Q: The target is the NimC/NimA family protein from Absicoccus porci.

Target sequence: MGELYNFLKDAGVWFLATDEDGQPHVRPIGTELIYNDKLYFQTGLKKKMAQQLLKNPKIEITAVKGDRWVRVQAEAVHDPDEDVQGTMLDAFPELKEMYAVGDGNTACFYLKNAIATFCSFTESPYTVKF

Starting minibinder: SFEERAQKLIGKLEKRIAKAEKQLAKVIAEARAQGATPKIRAKYNKVLQEYRRLFGLRASAVYSD

In silico complex, binder last:
């Protein structure tokens, strides 16, 4: 999972696809954190994305860094632990303008059963699972 | 309100994004004048990474989805 975390962090922005009753939705995400041996991202429970994830946790992620890209299939699991909320907001302090620990909206999700495939134009793809 | 706090953050991020865009343009001009040396490529990549980070945070503040 460290390789995926570093790839997403270095890309700076990455894209998360969700399902809504068979319709894919995709949006940019700018947060990532390793906490307690899990890879988290942050959103708000008030967003449609969070409600979609609570109904169907299946996701796909992609990100681009130079002439490399990653594709990830996983499940996104909501974790209401306030310690991870605090760690996330400390890692992305700009978000403290609109999110706070325990505000009922700040939501951290971790990746479960993740399959990450790292691709490039110059080398064979390889897969990491966690 | 949450919306007012989001708009304040968006404003701050947009100023920082605009600064990063200007820096990218300067590095591109430097590359055109001197060639894309390893030093110039590293400078470009550093500014690009910060630009993308700020874009991702702005997206977190803007999109309802």
């Amino acid at each position: 999972m460290g390789e995926l975390y570093n790839f997403l962090k270095d890309a700076g922005v990455w894209f998360l696809a969700t399902d809504e009753d068979g319709q894919p939705h995709v949006r940019p995400i700018g947060t990532e954190l390793i906490y307690n041996d899990k890879l988290y991202f942050q959103t708000g429970l008030k967003k449609k994305m969070a409600q979609q994830l609570l109904k169907n946790p299946k996701i796909e992620i992609t990100a681009v860094k130079g002439d490399r890209w990653v594709r990830v299939q996983a499940e996104a699991v909501h974790d209401p632990d306030e310690d991870v909320q605090g760690t996330m907001l400390d890692a992305f302090p700009e978000l403290k303008e609109m999110y706070a620990v325990g505000d009922g909206n700040t939501a951290c999700f971790y990746l479960k059963n993740a399959i990450a495939t790292f691709c490039s134009f110059t080398e064979s793809p390889y897969t990491v699972k966690f | 309100s949450f919306e007012e706090r989001a708009q304040k953050l968006i404003g701050k991020l947009e100023k920082r994004i605009a600064k990063a865009e200007k820096q990218l343009a300067k590095v591109i001009a430097e590359a055109r004048a001197q060639g894309a040396t390893p030093k110039i490529r590293a400078k470009y990549n550093k500014v690009l990474q910060e630009y993308r980070r700020l874009f991702g945070l702005r997206a977190s503040a803007v999109y309802s989805d």

A: Every structure and outcome here is a computed prediction, unconfirmed by experiment.

Q: The first trial pairs A6M with R52W. What happens?

A: The binder's Ala6, in helix 1, rests against target Met98, and its Arg52, in helix 2, lies on target Ala11 and Gly12. The pair ranks about level with the starting design, which remains the parent, the design each trial builds on. Met6 still meets Met98, while Trp52 shifts to target Gly12 and Val13. The extra bulk seems to offer no net benefit.

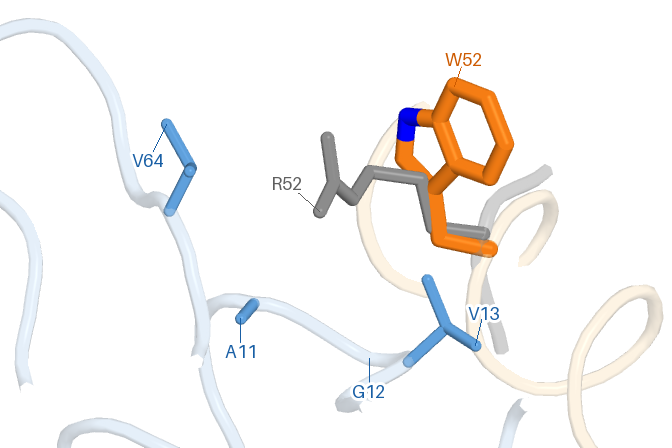
R52W near target Ala11, Gly12 and Val13, with the old side chain gray, the new one orange and target residues blue. Here and below, any dashes link polar atoms that lie close in one sampled model; a bond that most other predictions lack is treated as absent in the text.

Q: What about L9K?

A: Leu9, in the binder's helix 1, nestles among target Glu94, Leu95, Glu97 and Met98. Predicted binding is weaker with lysine, so leucine stays. Lys9 retains only Glu97. Despite the nearby acids, this spot probably needs a nonpolar side chain to cover Leu95 and Met98.

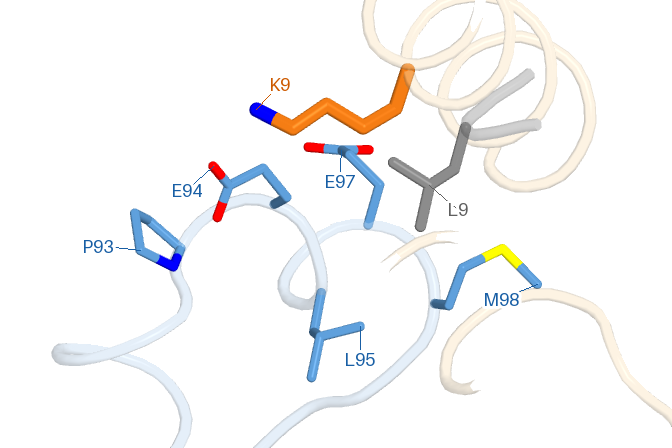
L9K with target Glu94, Leu95, Glu97 and Met98.

Q: How do L57Q and D65N fare together?

A: The binder's Leu57, in helix 2, touches target Glu94 and Leu95. Its terminal Asp65 forms a salt bridge and a backbone hydrogen bond with target Arg27 and leans on target Lys48. The ranking hardly moves, and the parent stays. Gln57 meets target Phe92 and hydrogen bonds to Glu94, while Asn65 keeps only the backbone bond. The new contacts may offset the lost ones.

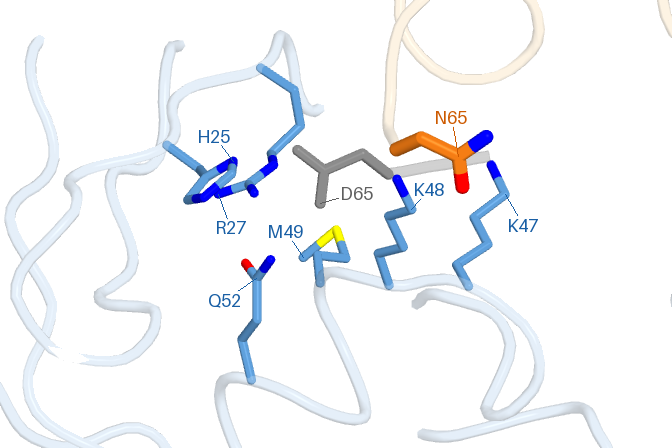
D65N with target Arg27, Lys47, Lys48 and Met49.

Q: And Q49Y with R52Q?

A: In the binder's helix 2, Gln49 grazes target Asp10, and Arg52 covers target Ala11 and Gly12. Predicted binding is much the same, so neither mutation is kept. Tyr49 settles against Asp10, while Gln52 holds Gly12 but leaves Ala11. This edge of the interface appears tolerant of different side chains.

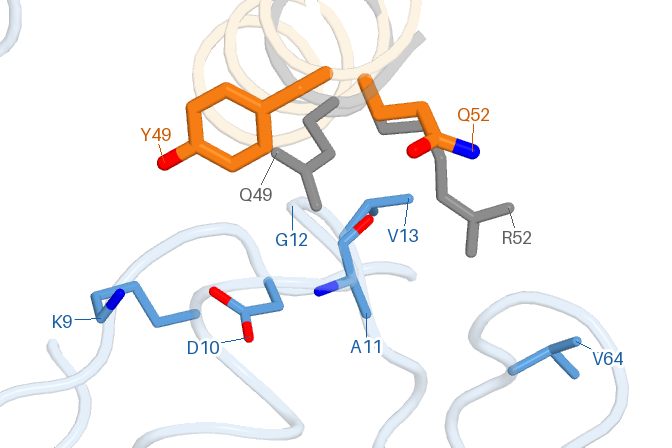
Q49Y and R52Q beside target Asp10, Ala11 and Gly12.

Q: What comes of R5Y and L57Y?

A: The binder's Arg5, in helix 1, lies along target Glu97 and Met98, and its Leu57 against target Glu94 and Leu95. This variant comes out far behind in the prediction and is dropped. Its placement is too uncertain to give contacts. A ring may be too bulky at position 57, but either mutation could be responsible.

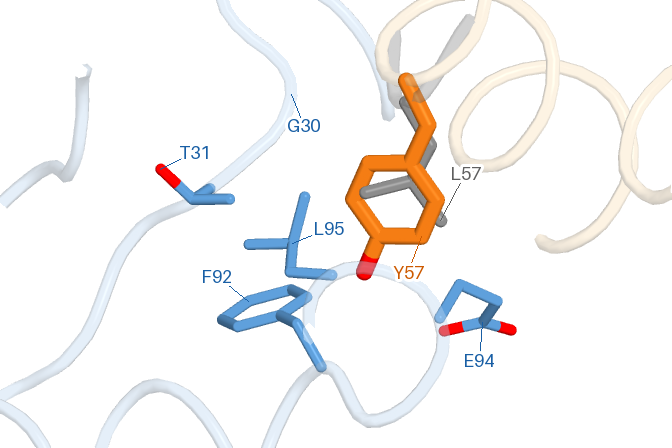
L57Y among target Gly30, Thr31, Phe92, Glu94 and Leu95.

Q: What do K8Y and D65L do?

A: Both replace binder residues that form salt bridges: Lys8 in helix 1 with target Glu97, and Asp65 with target Arg27. Expected affinity is about unchanged, and the parent stands. Tyr8 rests on Glu97 and Leu65 finds no lasting partner, while the binder's Tyr63 and Ser64 gain contacts with target Lys47. Rearrangement of the tail may compensate for the missing bridges.

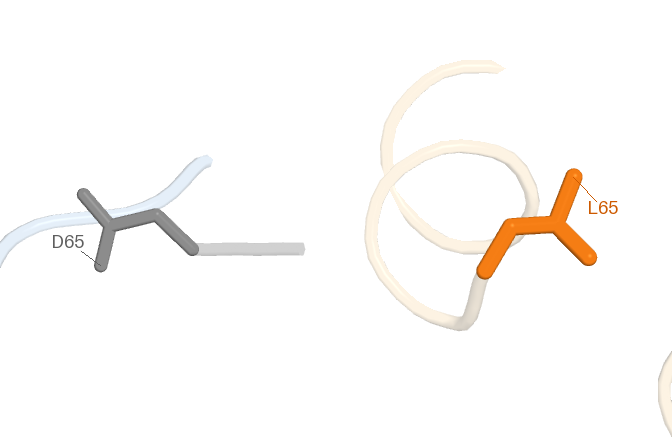
D65L, with the old binder laid onto the new pose and no target residue near enough to draw.

Q: How about R53H with L57H?

A: In the binder's helix 2, Arg53 forms a salt bridge with target Glu94, and Leu57 touches both that residue and target Leu95. The pair ranks far lower and is discarded. No reliable arrangement of the complex emerges. Histidine, shorter than arginine and mostly neutral, may lose the bridge, and a ring may again fit poorly at 57, but the effects cannot be separated.

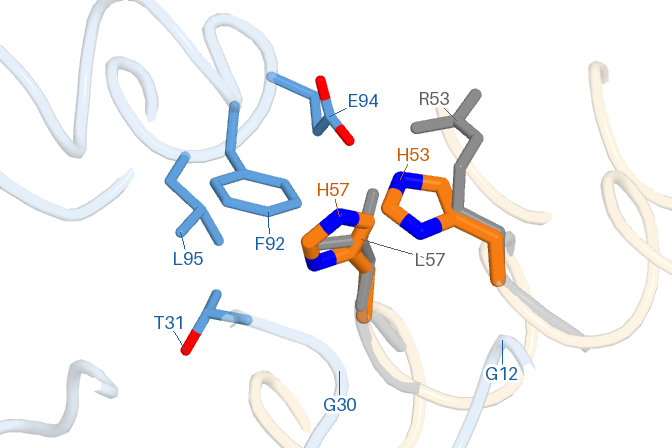
R53H and L57H with target Phe92, Glu94 and Leu95.

Q: What does D65E do alone?

A: The binder's Asp65 engages target Arg27 and Lys48. Lengthening it leaves predicted binding about where it was, so aspartate stays. Glu65 keeps Lys48 but trades Arg27 for a hydrogen bond to target His25. The chain end seems to have several comparable resting places.

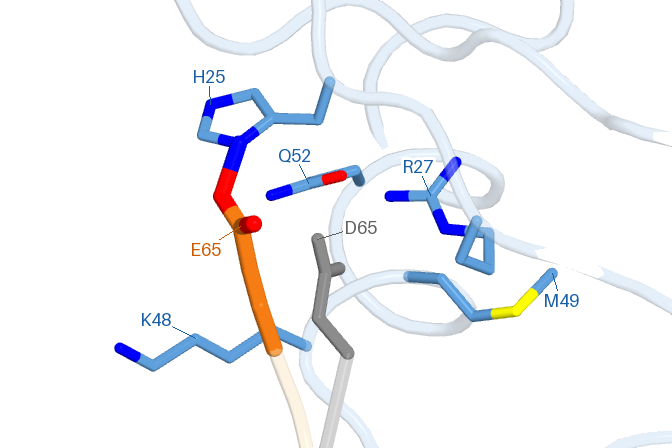
D65E near target His25, Arg27 and Lys48.

Q: What happens with K8R and R53Y?

A: The binder's Lys8 pairs with target Glu97, and its Arg53 with target Glu94. Together the mutations are predicted to strengthen binding, and this design becomes the parent. Arg8 preserves the salt bridge to Glu97. Tyr53 lies against target Phe92 and Glu94 and hydrogen bonds to the latter. A ring offering both packing and a polar tip plausibly suits this patch, though this trial alone cannot divide the credit.

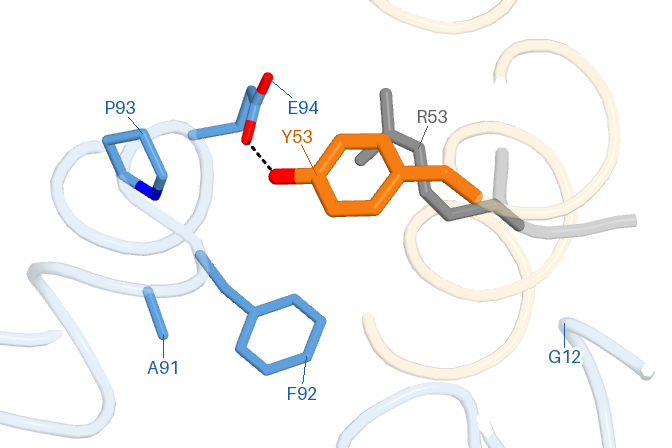
R53Y with target Ala91, Phe92, Pro93 and Glu94.

Q: And A59P together with D65N?

A: The binder's Ala59, within helix 2, sits on target Pro28, and in this parent its Asp65 rests on target Lys48. Predicted binding is far weaker, and the pair is rejected. The binder has no dependable placement. Proline is the likelier cause, since it disrupts a helix's backbone hydrogen bonds and D65N is tolerated alongside L57Q.

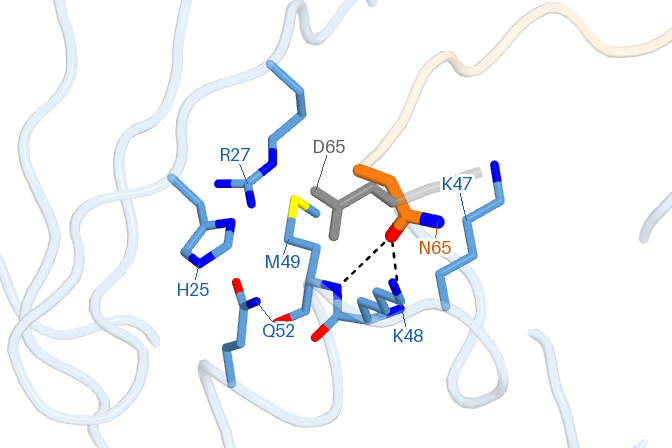
D65N beside target Arg27, Lys48 and Met49.

Q: What is the effect of R16Y?

A: Arg16 reaches from the binder's helix 1 to form a salt bridge with target Glu94. The mutation is expected to reduce affinity, so arginine remains. Tyr16 makes no consistent contact with the target, which suggests that the long, positively charged side chain is what matters here.

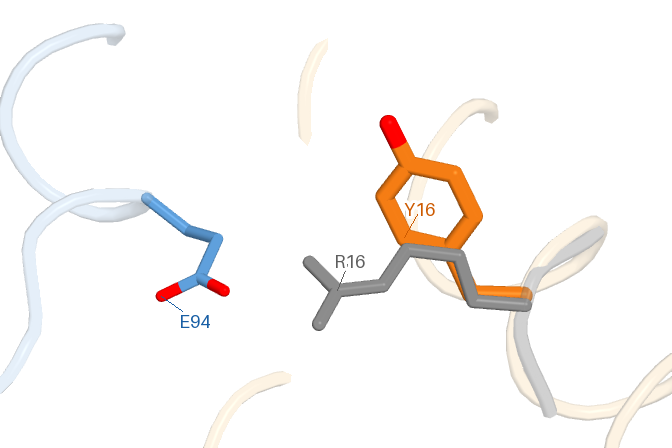
R16Y with target Glu94.

Q: Where do Y63F and D65N land?

A: The binder's Tyr63, at the end of helix 2, has a backbone hydrogen bond to target Lys47, and its Asp65 touches target Lys48. The variant ranks alongside the parent and is not adopted. Phe63 only brushes Lys47, and Asn65 moves against target Arg27. This end again looks forgiving, which adds to the suspicion about proline at binder position 59.

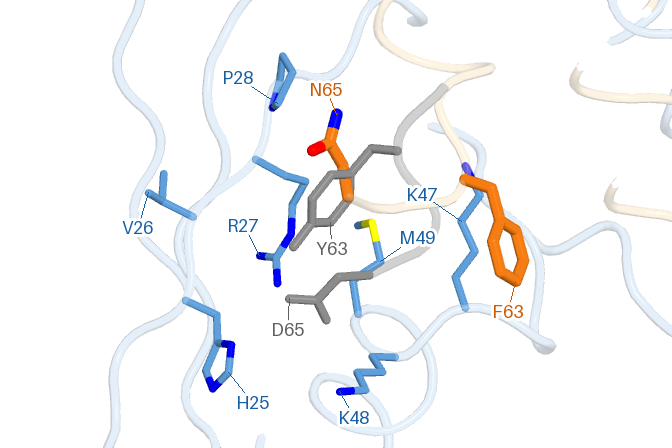
Y63F and D65N with target Arg27, Pro28, Lys47 and Lys48.

Q: What about A20R?

A: Ala20, in the binder's helix 1, has no stable contact with the target. The prediction is essentially unchanged, and alanine stays. Arg20 finds no partner either, probably because it sits too far from the interface.

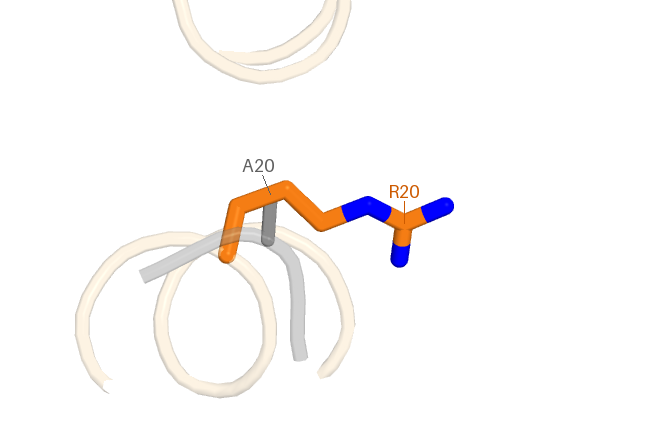
A20R, with no target residue close enough to draw.

Q: How does A61L do?

A: In this parent, Ala61 of helix 2 touches target Met98. Leucine comes out ahead in the prediction and is carried forward. Leu61 meets the same methionine, and its larger nonpolar side chain probably covers it more fully. Nearby shifts may also count: the binder's Ser60 gives up a backbone hydrogen bond to target Lys47 and settles on target Ile29, while its Asp65 gains packing and a hydrogen bond to the backbone at target Met49.

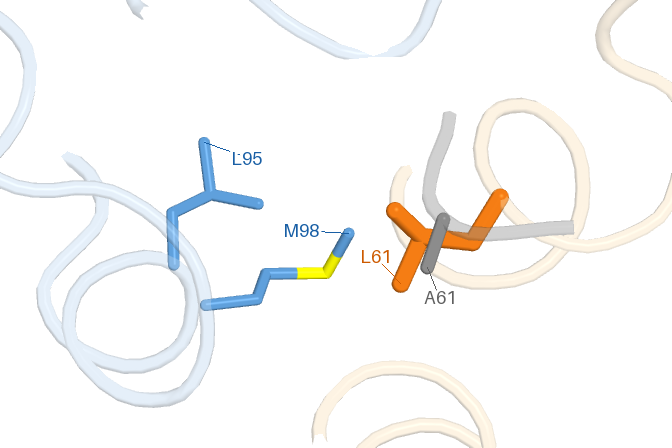
A61L beside target Leu95 and Met98.

Q: What follows from Y53F?

A: The binder's Tyr53 lies against target Phe92 and Glu94, hydrogen bonding to the glutamate. Phenylalanine ranks lower, so tyrosine is retained. Phe53 touches both residues but lacks the hydroxyl, suggesting that the hydrogen bond adds something the ring cannot. The binder's Asp65 also loses its bond to the backbone of target Met49.

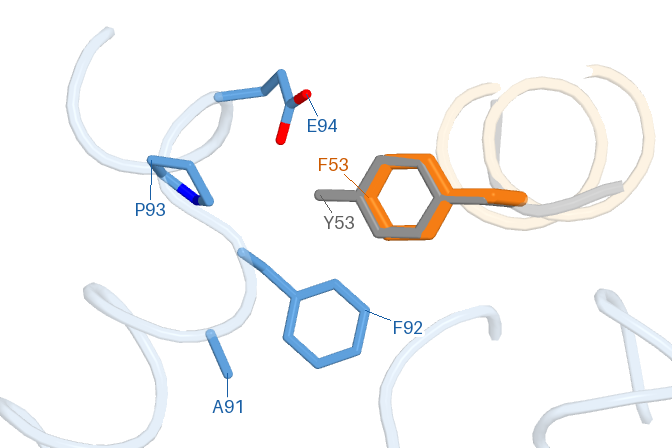
Y53F with target Phe92, Pro93 and Glu94.

Q: And the reversion R8K?

A: The binder's Arg8 forms a salt bridge with target Glu97. Restoring lysine makes little difference to predicted binding, and the parent keeps arginine. Lys8 only skims Glu97, so that bridge seems dispensable. This points to R53Y as the main source of the gain when it is paired with K8R.

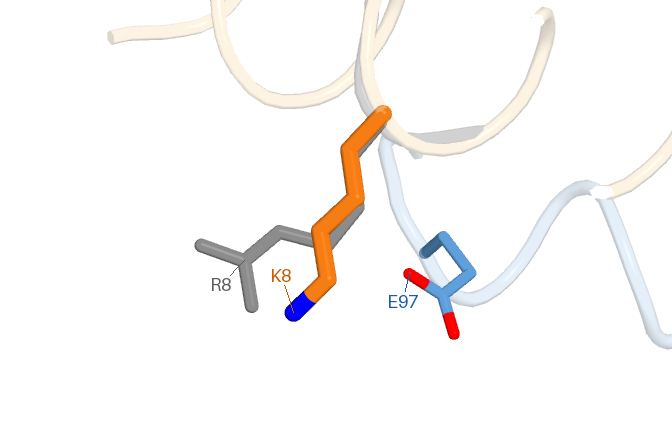
R8K with target Glu97.

Q: What do R58W and S64G bring?

A: The binder's Arg58, in helix 2, has no regular target partner, while its Ser64, in the tail, touches and hydrogen bonds to target Lys47. The pair is expected to enhance affinity and becomes part of the parent. Trp58 has no regular partner either, and Gly64 only grazes target Arg27 and Pro28. The contacts do not explain the gain, and neither mutation can be credited alone.

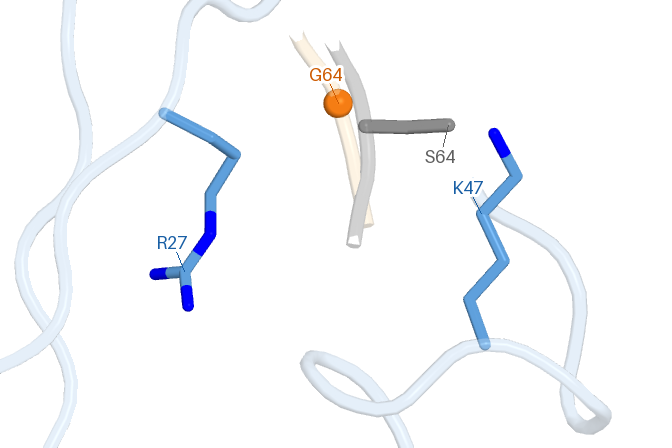
S64G near target Arg27 and Lys47.

Q: How does S60A compare?

A: Ser60, in the binder's helix 2, rests on target Ile29. The two designs rank about equally, so serine stays. Ala60 makes the same contact, which suggests that the hydroxyl contributes little.

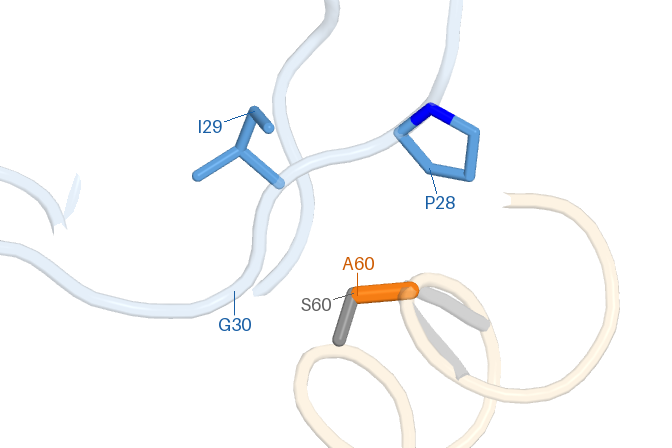
S60A with target Pro28, Ile29 and Gly30.

Q: What does A20R do in this parent?

A: The binder's Ala20 still lacks a lasting target contact. Predicted binding is again about the same, and the mutation is left out. Arg20 remains unpartnered, and although the binder's Arg16 gains some packing against target Glu94, that brings no evident benefit.

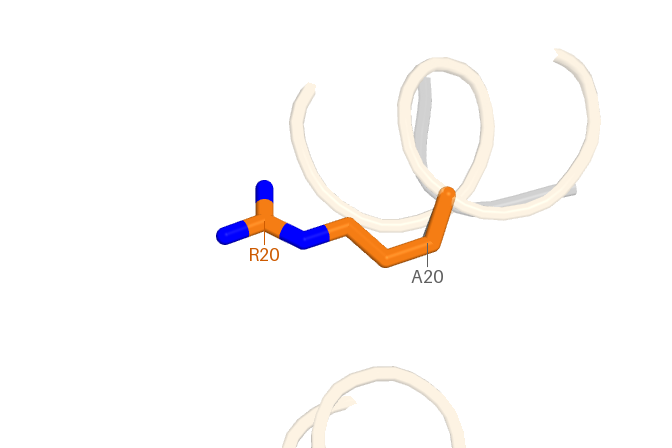
A20R, with no target residue within drawing range.

Q: Which design is best overall?

A: The one carrying K8R, R53Y, R58W, A61L and S64G. It ranks far higher than the start, and its interface is predicted with confidence.

Final sequence: SFEERAQRLIGKLEKRIAKAEKQLAKVIAEARAQGATPKIRAKYNKVLQEYRYLFGLWASLVYGD

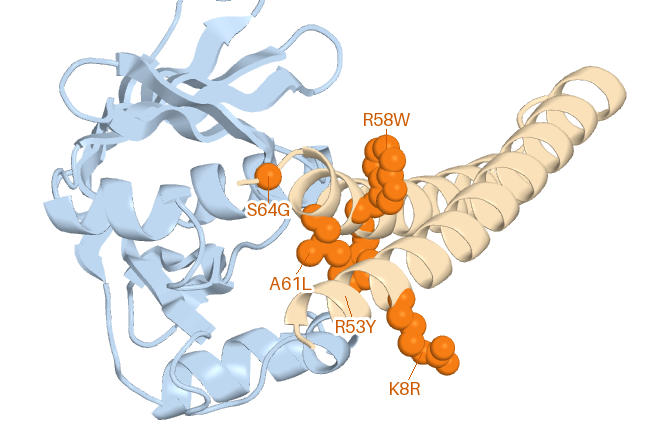
The whole final complex, with the target pale blue, the binder pale orange and side chains that differ from the start as orange spheres.

Q: So what does this target want from a binder?

A: The predictions favor nonpolar cover for target Phe92, Leu95 and Met98, with polar partners for target Glu94. On the binder, that means leucine at 9 and 61, arginine at 16 for its salt bridge, and tyrosine at 53 for both its ring and its hydroxyl. Leucine suits position 57, although glutamine is tolerated in one pairing. Trp58 and Gly64 are favored together, for reasons that remain unclear.

Binder positions 8, 20, 49, 52, 60, 63 and 65 appear more permissive. The predictions argue against lysine at 9, tyrosine at 16 and losing the hydroxyl at 53. With less certainty, because each comes paired with another mutation, they also argue against rings at 57 and proline at 59.